# Editing a nanobody against a helix-turn-helix protein

The target is the helix-turn-helix type 11 domain-containing protein from Oscillospiraceae bacterium.

Target sequence: MNGKRIAPKTIVLYVLNVIKLYASAEYPVSQTAICNYLNEIGIPCDRKTVGRNVRYLQEFGYPIVHIPVKGYYLDGEALEKCKNKLVV

Starting nanobody, numbered sequentially along the chain: QVQLQESGGGLVQPGGSLRLSCAASGLPSPLNIRSWYRQAPGKERELVATTIEVLGTSQYADSVKGRFTISRDNAKNTVSLQMNSLKPEDTAVYYCNLRLYLVKGAEDYWGQGTQVTVSS

Computed backbone of the complex, before any changes:
């Protein structure tokens, strides 16, 4: 497929992957850092889009924890408890 | 203070193998891209390999494709470069690079370099 344009609805999955792969309670990732990273790897989005997609993930049931000022991480123990909901 | 420590270099015969490692410490943020560069005498530093885990992809210089493999262990903050079928043309100082993503932008950090020499 010529011309690779990222469908806007797939951004939520890349946001999830950044948080899952890199963030922890000790080292959460900020909304702005996620935005800078995604743009550098060719996934264009702004800070509002990142924030909105984090909220979508939380509404869907991902246990993403917000540490004020520092950012987000995914609670692995909580994720094990709710993974049946997330399969759908 | 971000510190990068390369290891695993040395002298090897053509056709041999080496595995480079680069451990990172002192990171103020976890979000980063890891790469390997090399610089031969009298030449500019060139990108050898990059891994972008969020995309599930790795990129390689054409001269090393099929021979080198980059891998990353986030639990140990370590990136490695498996170098197989080494050639004299691969002789260079190899540097690990860490591109750190912060609120104010991106910053590059470099290791001190490790010498790889491929000679008969």
């Amino acid at each position: 497929m010529n011309g690779k344009r990222i469908a806007p609805k797939t951004i939520v999955l890349y946001v999830l992957n950044v948080i899952k792969l890199y963030a922890s309670a000790e080292y959460p990732v900020s909304q702005t850092a996620i935005c800078n990273y995604l743009n550098e790897i060719g996934i264009p989005c702004d800070r509002k889009t990142v924030g909105r997609n984090v909220r979508y993930l939380q509404e869907f049931g991902y246990p993403i924890v917000h540490i004020p000022v520092k950012g987000y991480y995914l609670d692995g123990e909580a994720l094990e408890k709710c993974k049946n909901k997330l399969v759908v | 203070q971000v510190q990068l420590q390369e290891s695993g270099g040395g002298l090897v015969q053509p056709g041999g193998s080496l595995r480079l490692s680069c451990a990172a410490s002192g990171l103020p943020s976890p979000l980063n891209i890891r790469s390997w560069y090399r610089q031969a005498p009298g030449k500019e530093r060139e990108l050898v390999a990059t891994t972008i885990e969020v995309l599930g992809t790795s990129q390689y210089a054409d001269s090393v494709k099929g021979r080198f493999t980059i891998s990353r262990d986030n639990a140990k903050n370590t990136v490695s470069l498996q170098m197989n079928s080494l050639k004299p043309e691969d002789t260079a100082v190899y540097y690990c690079n860490l591109r750190l993503y912060l609120v104010k932008g991106a910053e590059d950090y470099w290791g001190q370099g490790t010498q790889v020499t491929v000679s008969s």

All structures and binding effects here are computed predictions rather than measurements.

## CDR2 and CDR1 against the target's helices

Does the mutant with tyrosine in place of the binder's Val54 hold the target more tightly?

Prediction: Seemingly not; its grip loosens sharply. In CDR2, valine nestles among the target's Tyr14, Asn17, Val18, Tyr37 and Ile41. Tyrosine is probably too large for this mostly hydrophobic hollow, though the mutant cannot be placed reliably enough to tell. Valine stays.

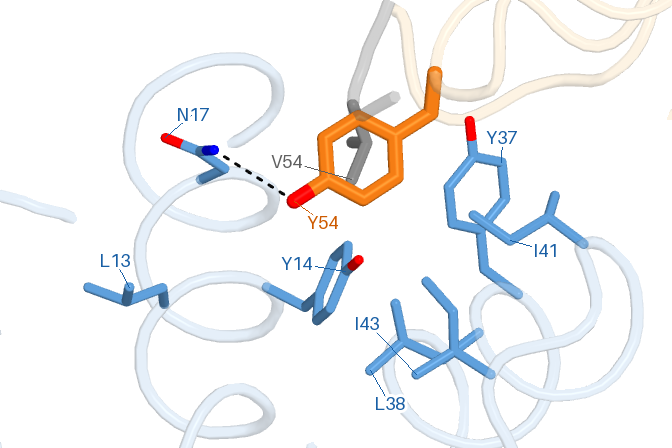
Tyrosine (orange) in place of Val54 (gray), with target residues in blue, including Tyr14, Asn17, Tyr37 and Ile41. Dashes in these pictures mark polar contacts in a single prediction; only those that persist from model to model count as bonds in the text.

What is the expected affinity change with phenylalanine in place of Ile33 in CDR1 and proline in place of Gly105 in CDR3?

Prediction: A decrease. Isoleucine rests against the target's Tyr37, whereas phenylalanine only grazes Tyr37 and Ile41. Proline loses glycine's faint contact with the target's Asn36. Despite new contacts from the binder's Leu55 and Lys104, a poorly fitting ring or a stiffer loop could be costly. Neither edit is kept.

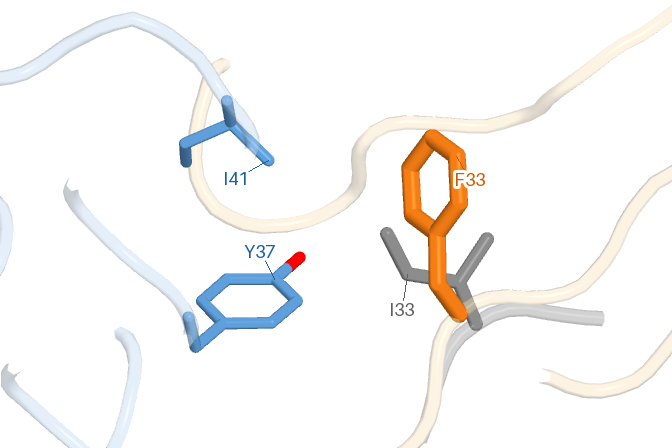
Phenylalanine in place of Ile33, beside the target's Tyr37 and Ile41.

## The CDR3 loop

Is it true that arginine in place of the binder's Val103, with threonine in place of Ala106, would leave binding unaffected?

Prediction: No, binding would rise. Valine contacts the target's Thr32, while the longer arginine reaches Ser30 and Val69. Threonine brushes the target's Asn36, where alanine had no lasting contact. The binder's Tyr101 also gains contact with target Ala33, while framework Arg72 loses its hydrogen bond to target Tyr22. The credit cannot be divided, and both edits enter the running best.

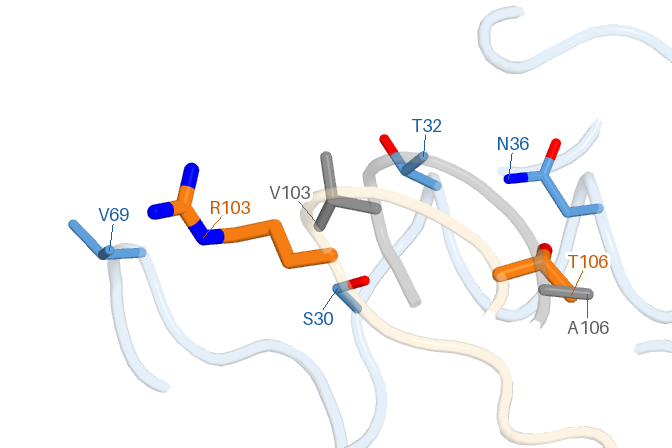
Arginine in place of Val103 and threonine in place of Ala106, with the target's Ser30, Thr32, Asn36 and Val69.

Would you keep or drop the mutant with phenylalanine in place of the binder's Tyr101?

Prediction: Keep it; binding improves. Both rings lie against the target's Ala33, Asn36, Tyr37 and Glu40, so the contacts don't explain the gain. Possibly tyrosine's hydroxyl gives up water here without finding a good partner. Phe101 joins the running best.

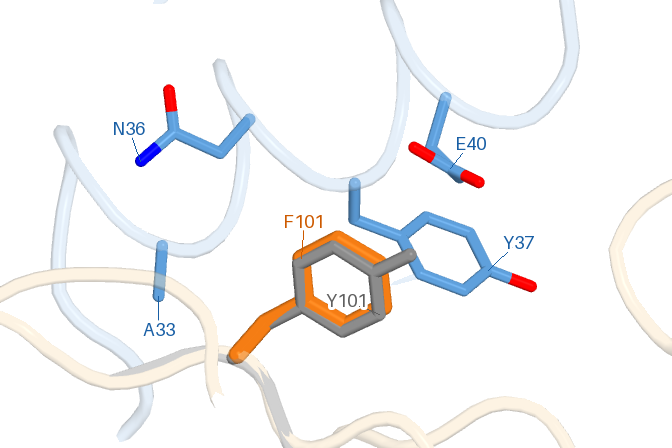
Phenylalanine in place of Tyr101, with the target's Ala33, Asn36, Tyr37 and Glu40.

What is the net effect of giving the running best tyrosine in place of Phe101 and valine in place of Arg103?

Prediction: A large net loss in binding. The ring keeps its neighbours, but valine reaches only the target's Ser30, losing Val69. This mutant is the starting design plus Thr106, which suggests that threonine alone does not account for the earlier gains. Phe101 and Arg103 stay.

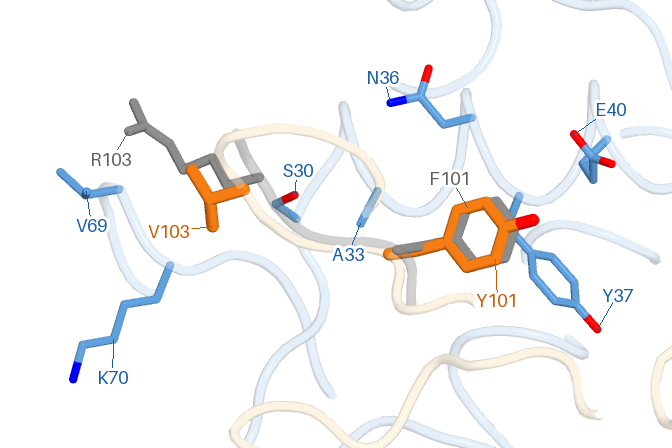
Tyrosine in place of Phe101 and valine in place of Arg103, with target residues including Ser30, Tyr37 and Val69.

## The rim of the interface

Does the mutant with aspartate in place of Leu27 in CDR1 hold the target more tightly?

Prediction: Seemingly not; its grip stays similar. A glancing contact with the target's Tyr27 becomes a hydrogen bond, which may be worth little more than the bonds to water it replaces. The running best keeps leucine.

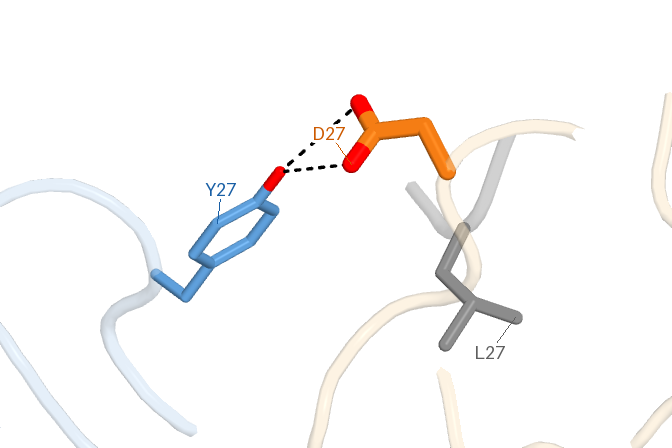
Aspartate in place of the binder's Leu27, beside the target's Tyr27.

What is the expected affinity change with isoleucine in place of Leu102 in CDR3?

Prediction: None to speak of. These similarly sized side chains both just skim the target's Ser30 and Ala33, so there seems little to gain or lose. Leucine stays.

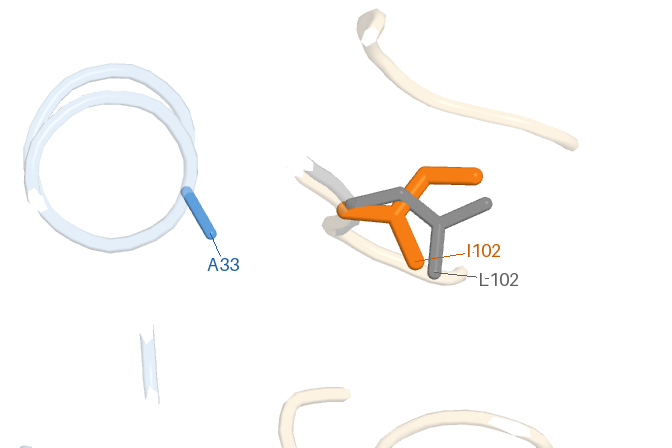
Isoleucine in place of Leu102, near the target's Ala33.

Is it true that phenylalanine in place of the same Leu102 would leave binding unaffected?

Prediction: No, binding would drop. The light contacts with the target's Ser30 and Ala33 persist and offer no explanation. A bulky ring may suit the loop less well than either aliphatic side chain, and the edit is discarded.

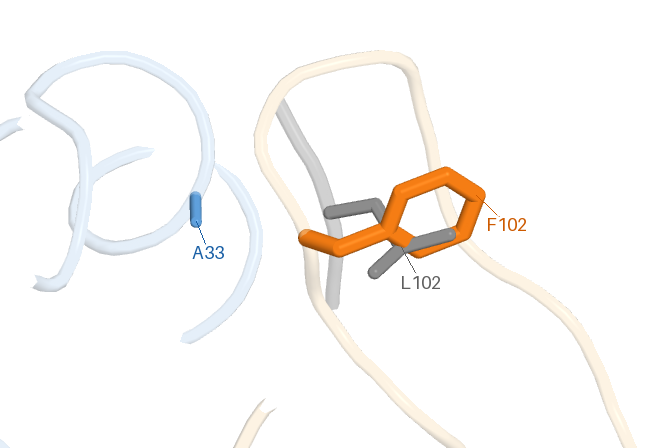
Phenylalanine in place of Leu102, near the target's Ala33.

## CDR1 and the target's tyrosines

Would you keep or drop the mutant with aspartate in place of the binder's Pro30?

Prediction: Either way; binding doesn't shift. Proline sits against the target's Tyr22 and Tyr27, while aspartate only brushes Tyr22. Proline's contacts therefore look replaceable, though the running best is unchanged.

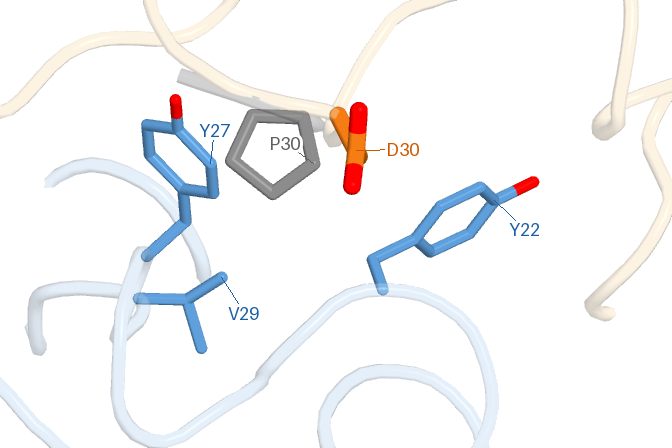
Aspartate in place of Pro30, with the target's Tyr22, Tyr27 and Val29.

What is the net effect of giving the running best valine in place of Ile33?

Prediction: A net loss in binding. Here isoleucine meets the target's Tyr37 and Glu40, and valine retains only Tyr37. Being a carbon smaller, it probably fills the space less well. Isoleucine stays.

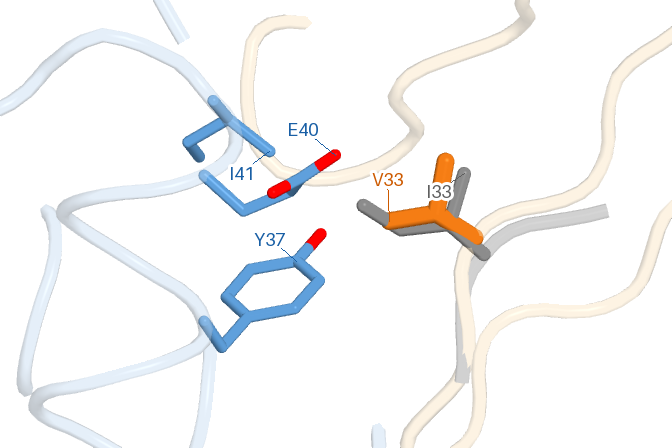
Valine in place of Ile33, with the target's Tyr37, Glu40 and Ile41.

Does the mutant with arginine in place of the binder's Pro30 hold the target more tightly?

Prediction: Seemingly yes. Arginine preserves the contacts with the target's Tyr22 and Tyr27 and adds a hydrogen bond to Tyr27. Its long chain and flat, charged tip can lie along aromatic rings while donating hydrogen bonds, a plausible source of the gain. Arg30 enters the running best.

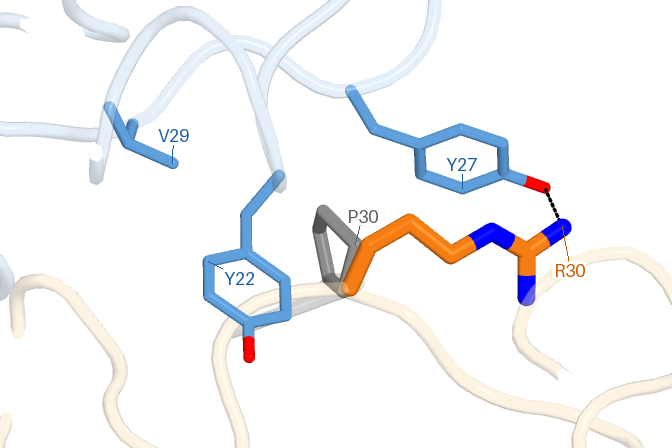
Arginine in place of Pro30, with the target's Tyr22, Tyr27 and Val29.

What is the expected affinity change with lysine in place of the binder's Pro28 and histidine in place of its Ile33?

Prediction: A decrease. Lysine, like proline, only grazes the target's Tyr27. Histidine gives up the target's Tyr37 for a faint touch on Ile41, and the binder's Arg30 loses its hydrogen bond, although Val54 and Arg99 gain contacts. A polar ring in a hydrophobic spot is a likely culprit, but the edits are not tested separately. Neither is kept.

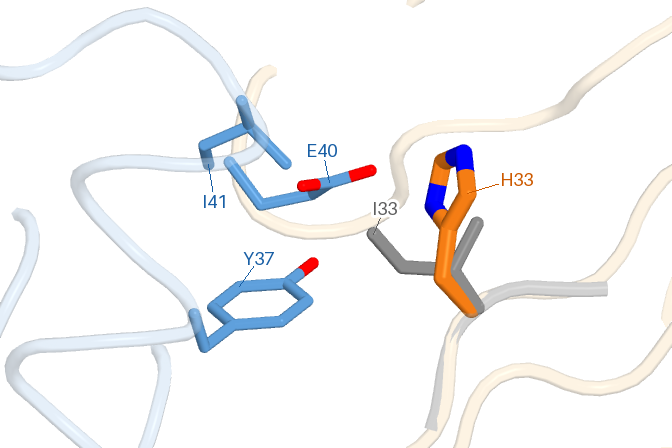
Histidine in place of Ile33, with the target's Tyr37, Glu40 and Ile41.

Is it true that alanine in place of the binder's Arg30 would leave binding unaffected?

Prediction: No, binding would drop. Alanine scarcely reaches the target's Tyr22 and loses Tyr27, hydrogen bond included. Next door, the binder's Leu31 slips from target Val29 and Ala33. Small gains elsewhere apparently cannot replace arginine's reach, so Arg30 stays.

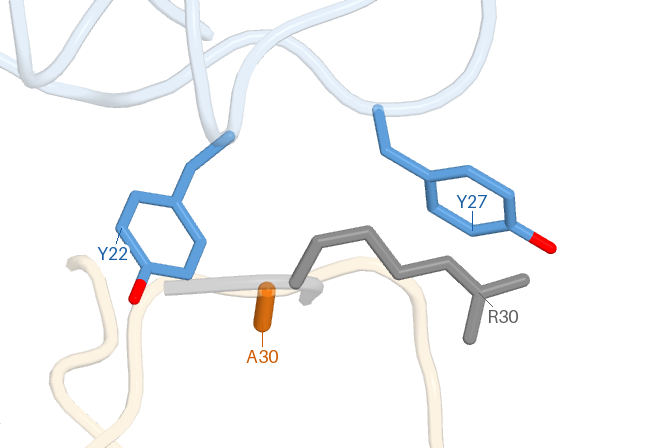
Alanine in place of Arg30, beside the target's Tyr22 and Tyr27.

## The surface around the target's Tyr37

Would you keep or drop the mutant with tyrosine in place of the binder's Arg30 and alanine in place of its Val54?

Prediction: Drop it; binding suffers. Tyrosine meets the target's Tyr27 but loses the hydrogen bond and Tyr22. Alanine keeps the target's Tyr37 and bonds to Asn17 through its backbone, yet lets go of Tyr14, Val18 and Ile41, probably underfilling the hollow. Either edit could be responsible.

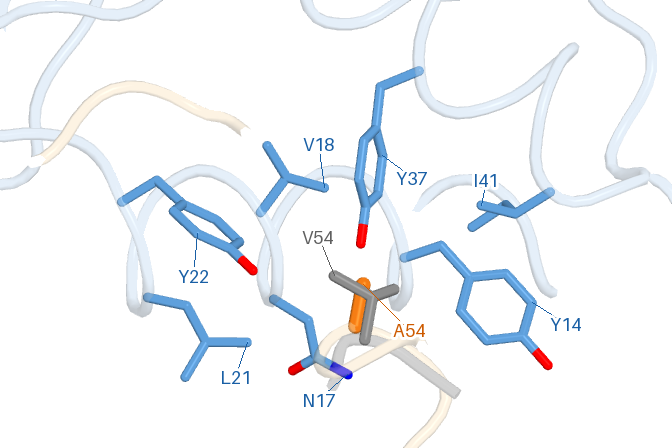
Alanine in place of Val54, with target residues including Tyr14, Asn17, Val18, Tyr37 and Ile41.

What is the net effect of giving the running best asparagine in place of Phe101?

Prediction: A large net loss in binding. Phenylalanine spans the target's Asn36, Tyr37 and Glu40, while the small, polar asparagine retains only Tyr37. The binder's Arg30 and Arg103 lose contacts as Ile33, Val54 and Leu55 gain some, hinting that the nanobody shifts without the ring. Phe101 stays.

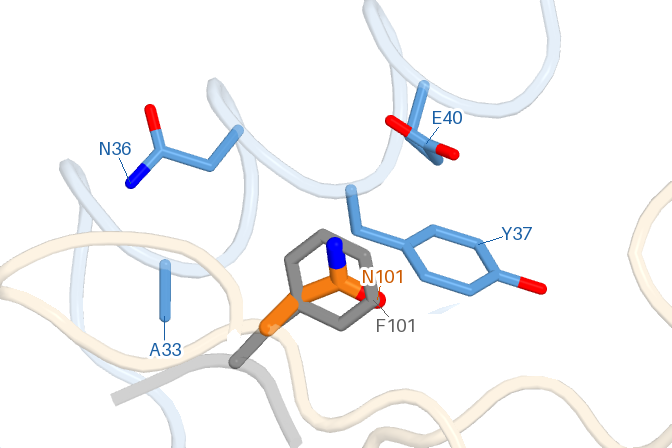
Asparagine in place of Phe101, with the target's Ala33, Asn36, Tyr37 and Glu40.

Does the mutant with glycine in place of Ser29 in CDR1 and leucine in place of Phe101 in CDR3 hold the target more tightly?

Prediction: Seemingly not; its grip loosens greatly. Glycine, like serine, skims the target's Tyr27, and leucine keeps phenylalanine's partners. New contacts appear, including hydrogen bonds from CDR3, but Arg30 loses target Tyr22 and its bond to Tyr27, and Arg103 loses target Ser30. Leucine may be a poor substitute for a flat ring, or glycine may slacken CDR1. Neither edit is kept.

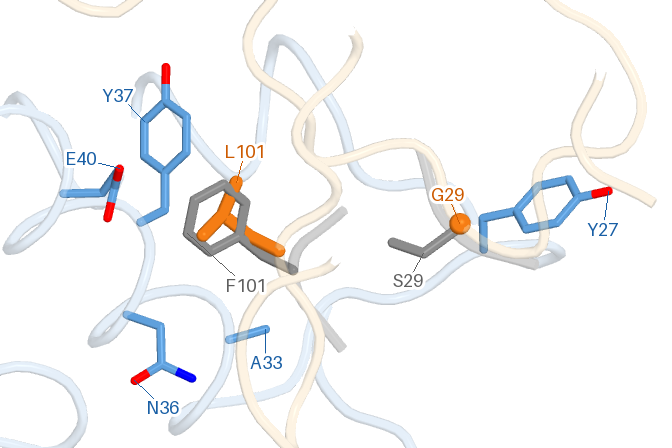
Leucine in place of Phe101 and glycine in place of Ser29, with target residues including Tyr27, Asn36, Tyr37 and Glu40.

## The whole interface

The best design overall carries Arg30, Phe101, Arg103 and Thr106. It is predicted to bind far better than the start, with a confidently modelled interface.

Final sequence: QVQLQESGGGLVQPGGSLRLSCAASGLPSRLNIRSWYRQAPGKERELVATTIEVLGTSQYADSVKGRFTISRDNAKNTVSLQMNSLKPEDTAVYYCNLRLFLRKGTEDYWGQGTQVTVSS

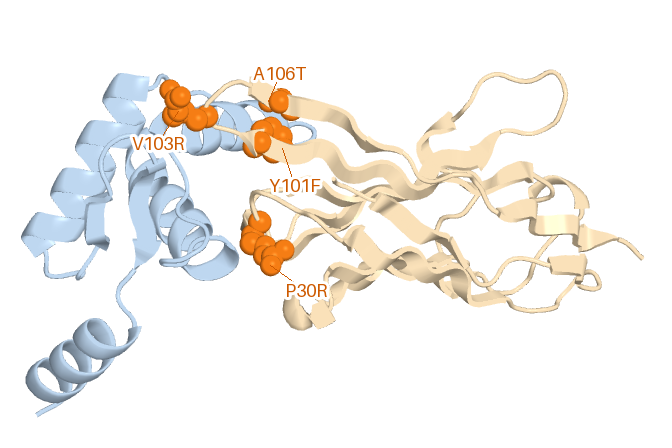
The final complex, with the target pale blue, the binder pale orange and side chains that differ from the start as orange spheres.

The predictions favor a closely fitted hydrophobic core around the target's Tyr37 and Ile41. In the binder, that means compact valine at 54, isoleucine at 33 and an aromatic ring without a hydroxyl at 101. Leu31, Ile52 and Leu55 complete this core, while Glu53 hydrogen-bonds to target Tyr22 and Arg99 forms a salt bridge with target Glu40, though no mutant tests these residues.

At the edges, the predictions favor reach: Arg30 along the target's Tyr22 and Tyr27, and Arg103, introduced together with Thr106, against its Ser30 and Val69. They argue against bulky rings at binder positions 54 and 102, trimming 33 to valine or 30 to alanine, and a small polar side chain at 101.